Mutations in a minibinder against Arabidopsis glutathione S-transferase U11

The target was the GST N-terminal domain of glutathione S-transferase U11 from Arabidopsis thaliana. Its site was a largely helical surface, with nonpolar patches among charged and polar side chains.

Target sequence: EYVKLLGAWPSPFVLRTRIALNLKNVAYEYLEEEDTLSSESVLNYNPVHKQIPILIHGNKPIRESLNIVMYVDETWLSGP

Starting binder, 68 residues: NPELRRLAYEVDDIYQMMREEEKKGGSKRKLRRLLRLWKRLVREGSQRNIDVDKLIRTMRKIKRVLNQ

Here is the predicted structure of the unmutated complex.
């Protein structure tokens, strides 16, 4: 099954999910939200709470960053 | 995995502290340094061979800047 993460690079919610995926050595495709990003806007970035991040595992969307972190932790039992 | 969950919590805590600093009207130099460190943290956390010690060191630097 494939894994996709919809995100925006300034978001702390996205960052925590990327950390989880990378610690577990999960192969995933990262899809960056276009047109919302400015380096000067990092601290003012407020993604809509229920839209970013979204983890898609197969055809199953998992929403909310903490839920995603817990899902990753429970689904992939760890790399080395 | 308690380390994974702890890191997720720390990222949110640090970001919230940075947002509060910006709301208080922190100096432009301080805010630019925090932005640079945040970008570094994002880069470090986005790598497939993640180095937890580097993440922790970068988060500690952000906290030190926030306390200045």
């Amino acid at each position: 099954e494939y894994v996709k993460l919809l995100g925006a690079w300034p978001s702390p919610f996205v960052l925590r999910t990327r950390i989880a995926l990378n610690l577990k050595n999960v192969a995933y495709e990262y899809l960056e939200e276009e047109d919302t990003l400015s380096s000067e806007s990092v601290l003012n970035y407020n993604p809509v709470h229920k839209q970013i991040p979204i983890l898609i595992h197969g055809n199953k969307p998992i929403r909310e960053s903490l839920n995603i972190v817990m899902y990753v932790d429970e689904t992939w039992l760890s790399g080395p | 995995n308690p380390e994974l969950r702890r890191l997720a919590y720390e990222v949110d805590d640090i970001y919230q502290m940075m947002r509060e600093e910006e709301k208080k009207g922190g100096s432009k130099r301080k805010l630019r340094r925090l932005l640079r460190l945040w970008k570094r943290l994002v880069r470090e956390g986005s790598q497939r061979n993640i180095d937890v010690d580097k993440l922790i060191r970068t988060m500690r630097k952000i906290k030190r800047v926030l306390n200045q």

The binder's first helix ran from target L23 and V69, past I19, R16 and P12, to L43. Its second helix reached from target V42 and W9 to R18 and N22. All structures and changes in binding described here were computed, and none was measured at the bench. Each step mutated the best design so far, called the parent, and was compared with it.

1. L35->I moved the branch point of a side chain in the binder's second helix that rested against target V42. Predicted affinity was about the same, and the starting design remained the parent. Isoleucine still met V42, while binder Y15 picked up target L43. Either aliphatic shape seemed able to cover this patch.

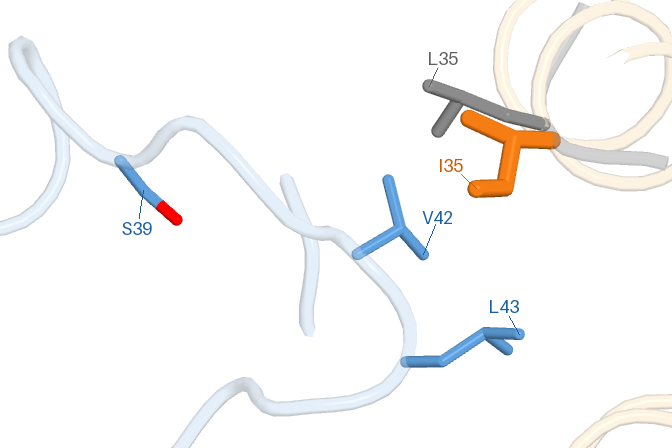
Binder L35->I, with the old side chain in gray, the new one in orange and target S39, V42 and L43 in blue. These views use one predicted model apiece and draw its polar contacts as dashes; the text goes by what most predictions agree on, which may be fewer bonds.

2. S46->T/R48->Q changed a second-helix serine that hydrogen-bonded to target R18 and a loop arginine that grazed target N22 and N25 through Y28. The pair made no real difference to predicted binding and was dropped. Threonine lay against R18 without the hydrogen bond, and glutamine only brushed N22 and N25, suggesting that neither original side chain was essential.

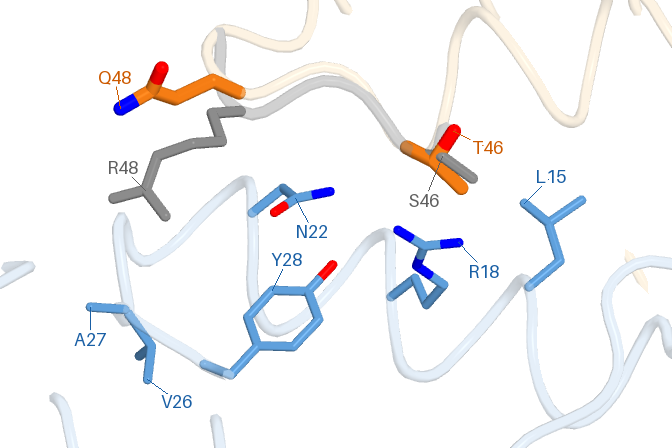
Binder S46->T/R48->Q near target L15, R18, N22, V26, A27 and Y28.

3. E22->N replaced a first-helix glutamate lying against target L43 with a shorter, neutral amide. The mutant was predicted to bind more tightly and became the parent. The asparagine kept the L43 contact, while binder Y15 gained packing against target V42 and binder L35 against L43. Removing a charge beside these nonpolar residues may have let both helices settle more closely.

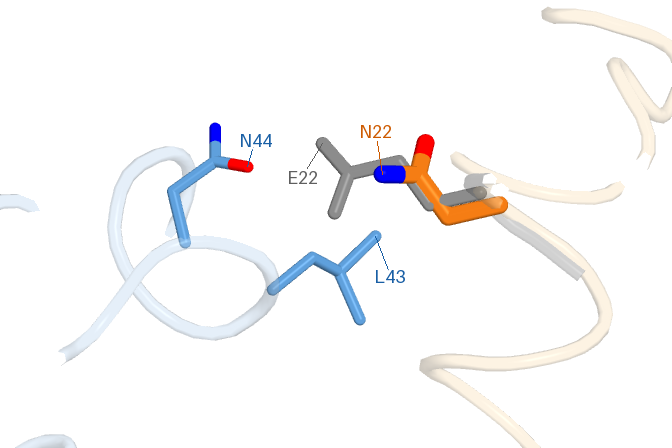
Binder E22->N beside target L43 and N44.

4. S46->T, now alone, added a methyl group to the serine that hydrogen-bonded to target R18. Expected binding was essentially unchanged, so serine stayed. Threonine again exchanged the hydrogen bond for packing on R18, perhaps an even trade. The salt bridge between binder D12 and target R16 also disappeared, at no evident net cost.

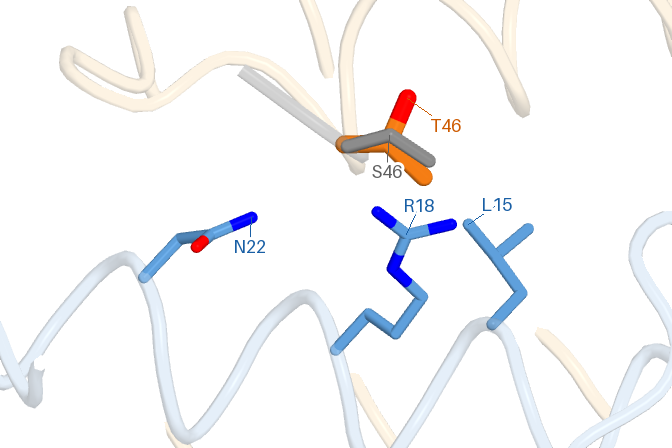
Binder S46->T with target L15, R18 and N22.

5. Y15->R put a flexible cation in place of a first-helix ring that lay against target P12 and V42 and hydrogen-bonded to the V42 backbone. This was a poorer predicted binder, and tyrosine was retained. Arginine preserved the P12 contact and the backbone bond but lost the packing on V42. Binder N22 and L35 gained contacts with target N44 and S39, respectively, yet farther along the first helix, binder L4 left target K24, L7 left I19, and R5 lost its salt bridge to D73. The ring probably helped seat the whole helix.

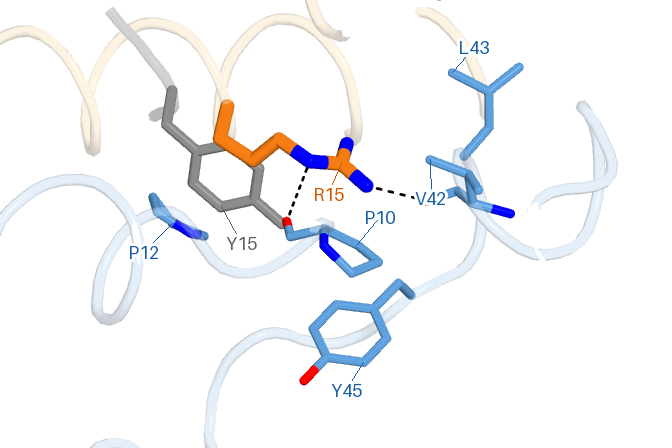
Binder Y15->R among target P10, P12, V42, L43 and Y45.

6. D12->V substituted a small hydrophobic side chain for the first-helix aspartate that leaned on target R16 and formed a salt bridge with it. Predicted affinity was higher, and the mutation was carried forward. Valine still touched R16 and also reached target P12 and F13. Elsewhere, binder K39 gained a hydrogen bond to target S39, while packing was lost between binder L4 and target D73 and between binder Y15 and target V42. A proline, a phenyl ring and an arginine's aliphatic stem make fairly nonpolar surroundings, where the salt bridge may not have repaid the cost of stripping water from a carboxylate.

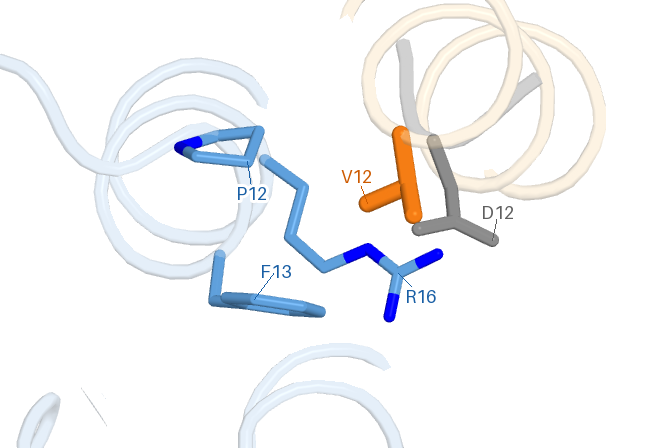
Binder D12->V beside target P12, F13 and R16.

7. N1->S/Q47->K altered the binder's first residue and a loop residue after its second helix, which hydrogen-bonded through their backbones to target D73 and N22, respectively. The result was level with the parent in predicted affinity and was not kept. Both bonds survived, as main-chain interactions often do when side chains change. Binder K39 lost its hold on target S39, while Y15 regained its packing on target V42.

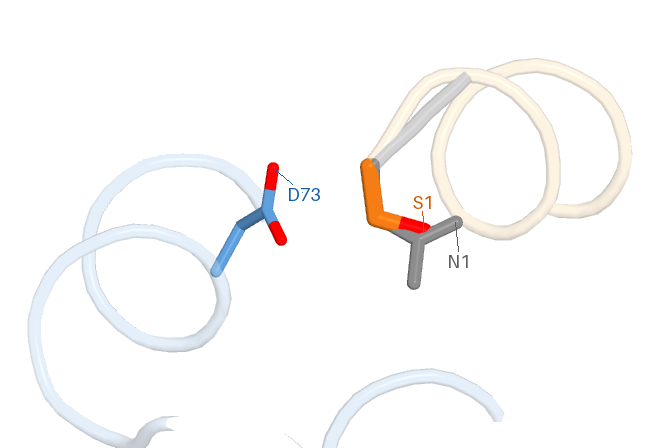
Binder N1->S next to target D73.

8. R5->K shortened a basic first-helix residue that, in this parent, only skimmed target D73. The mutant was expected to be neither a stronger nor a weaker binder, so arginine remained. Lysine settled against target M70, binder L4 shifted from target K24 toward I19 and D73, and binder L7 lost I19. These rearrangements apparently balanced out.

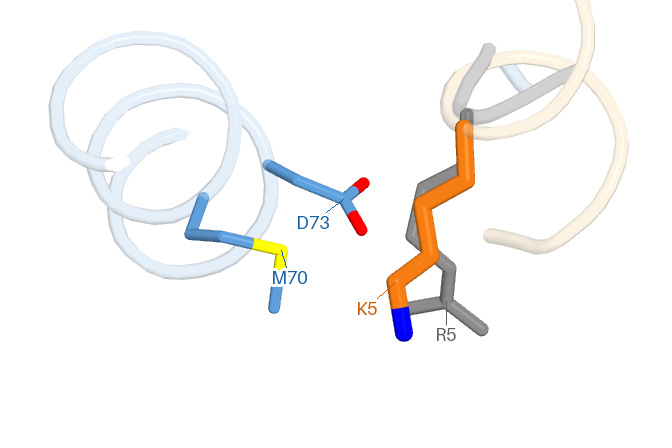
Binder R5->K near target M70 and D73.

9. N1->S/W38->Y revisited the terminal residue, whose backbone bonded to target D73, and changed a second-helix tryptophan that covered target P12 and L15 and hydrogen-bonded to the P10 backbone. The double mutant was a better predicted binder and took over as parent. Serine kept the D73 bond and added one to the backbone of target P80. Tyrosine preserved the P10 bond but packed against target V42 instead. The smaller ring may have fitted better while still offering a hydrogen-bond donor, or the terminal bond may have helped. Neither mutation was tried alone, so the credit could not be divided.

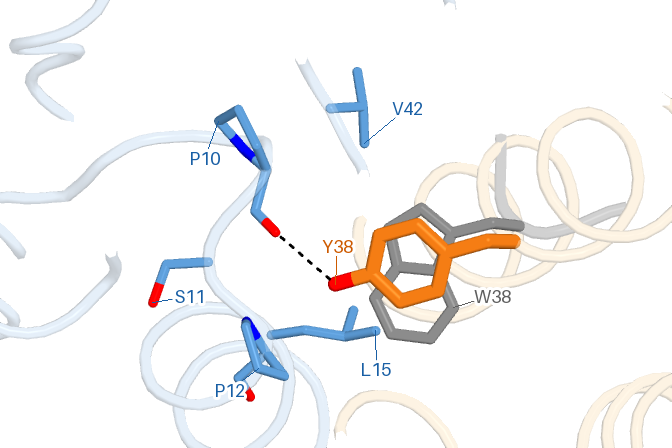
Binder W38->Y among target P10, S11, P12, L15 and V42.

10. L4->I/L35->I changed a leucine in each main helix, the first nestled among target A20, L23, K24 and V69, the second against target S39 and V42. Predicted binding hardly moved, and both leucines stayed. Binder I4 exchanged V69 for target P80, while I35 moved over to target L43, which binder Y15 also touched. Both positions seemed to find comparable packing with either isomer.

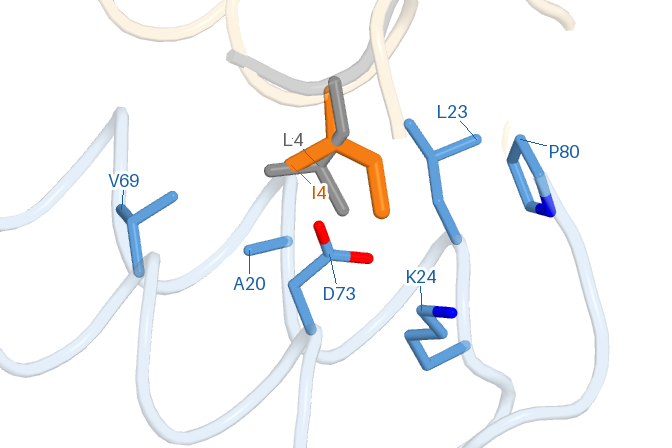
Binder L4->I with target A20, L23, K24, V69, D73 and P80.

11. L41->M placed a longer, unbranched side chain where the second helix met target L15. Modelled affinity was comparable to that of the parent, which was retained. Methionine made the same contact, and binder Y15 and L35 both reached target L43. A flexible hydrophobic residue appeared to cover L15 as well as leucine did.

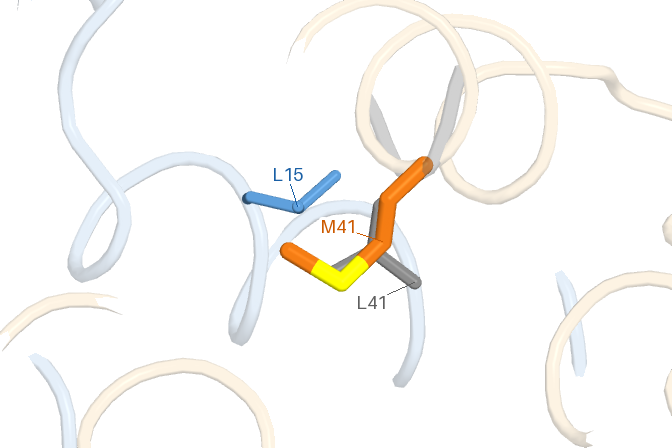
Binder L41->M beside target L15.

12. S46->T returned in a parent whose serine now rested on target R18 and bonded through its backbone to target N22. There was no appreciable change in predicted affinity, and the mutation was set aside. Threonine held the R18 contact but lost the N22 bond, and binder S1 lost its bond to target P80. Neither bond therefore looked indispensable.

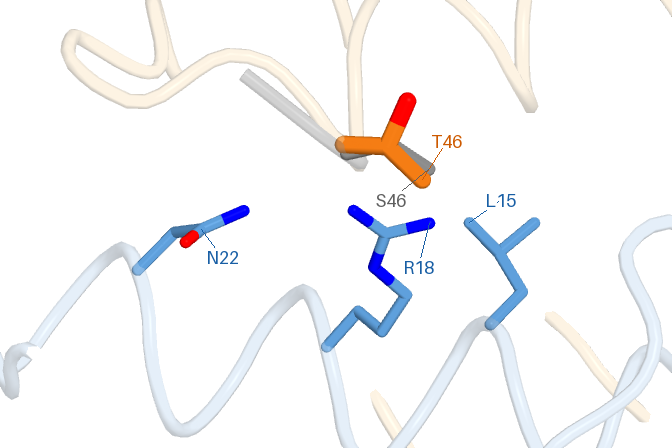
Binder S46->T alongside target L15, R18 and N22.

13. R48->Q, on its own, removed the charge from a loop residue that made only glancing contact with target N22 and A27. It was predicted to bind about as tightly as the parent and was not adopted. Glutamine just brushed target N22, and the other contacts held, consistent with a position at the rim of the interface.

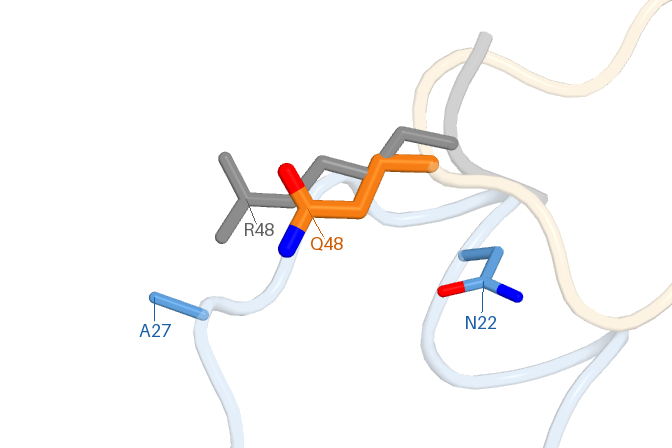
Binder R48->Q near target N22 and A27.

14. L4->I was made singly, at the first-helix leucine surrounded by target A20, L23, K24 and V69. Computed binding stayed much the same, leaving the parent in place. Isoleucine kept A20, L23 and K24 but again missed V69. General hydrophobic coverage probably mattered more here than that particular contact.

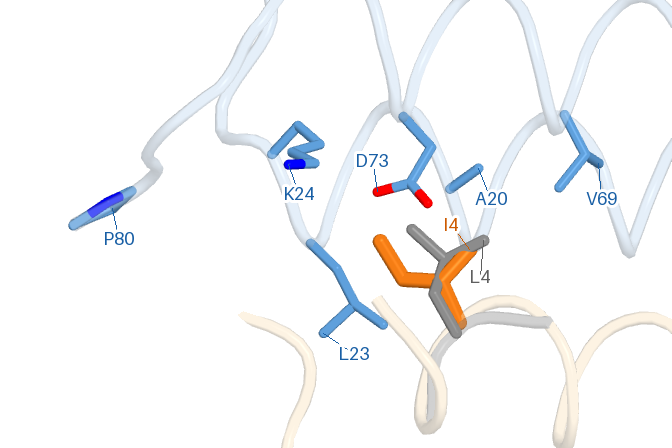
Binder L4->I amid target A20, L23, K24, V69, D73 and P80.

15. K39->S cut back a second-helix lysine that lay along target W9 and hydrogen-bonded to target S39. The mutant was an equivalent predicted binder, and lysine was kept. The new serine gave up both interactions and scarcely reached target S39. Binder L35 also left that residue, and binder S1 lost its bond to target P80, while binder Y15 and L35 gained target L43. Either the lysine contributed little or the new packing compensated.

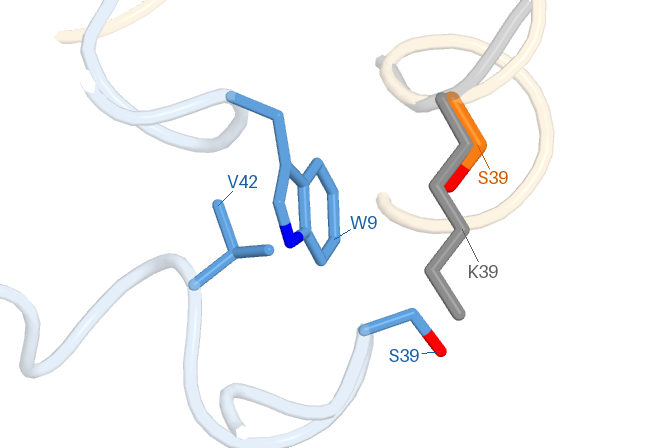
Binder K39->S with target W9, S39 and V42.

16. S46->E introduced a negative charge at the serine that touched target R18 and made a backbone bond to target N22. Predicted affinity was neither clearly higher nor lower, and the parent stood. Glutamate retained both contacts and added a salt bridge to R18. The contacts alone did not explain the lack of gain, though competition from water can leave an ion pair worth little.

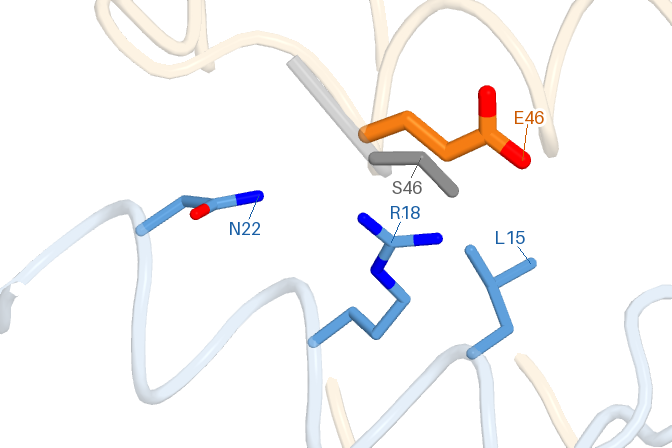
Binder S46->E beside target L15, R18 and N22.

The best design was the one from step 9, carrying N1->S/D12->V/E22->N/W38->Y. It was predicted to bind far more tightly than the starting design, and its interface was modelled with confidence.

Final binder: SPELRRLAYEVVDIYQMMREENKKGGSKRKLRRLLRLYKRLVREGSQRNIDVDKLIRTMRKIKRVLNQ

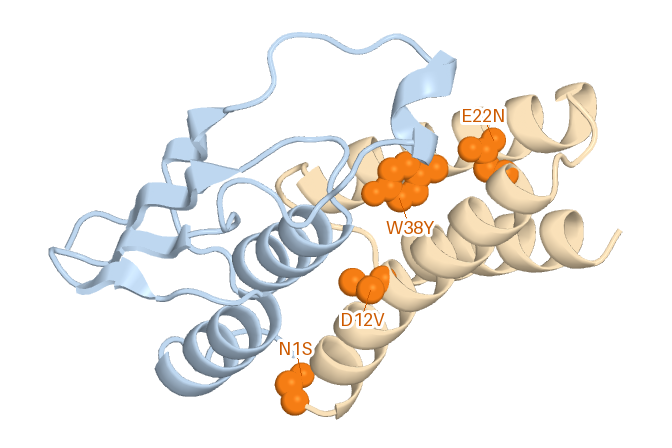
The whole final complex, with the target in pale blue, the binder in pale orange and the side chains that differ from the start as orange spheres.

Overall, the predictions favored a largely nonpolar face on the binder's first helix. Binder L4, L7, A8 and V11 covered the target from L23 and V69 through I19 to L15 and P12, with isoleucine also acceptable at position 4. Binder position 12 did better with valine against target P12, F13 and R16 than with a charge-matched aspartate. Position 15 favored tyrosine over arginine, its ring on target P12 and its hydroxyl able to bond to the backbone. At binder position 22, neutral asparagine suited target L43 and N44 better than glutamate.

On the second helix, the favored design had tyrosine at position 38, bonded to the target P10 backbone, although its predicted benefit was seen only together with serine at position 1. Binder position 35 accepted leucine or isoleucine near target V42 and L43, and position 41 took leucine or methionine against target L15. Binder I50 and L55 added packing on target I19 but were never varied. Positions 5, 39, 46, 47 and 48 of the binder tolerated the substitutions tried without benefiting from them. The predictions argued against trading the Y15 ring for arginine, placing acids beside target P12, F13 or L43, and assuming that an extra salt bridge would tighten binding.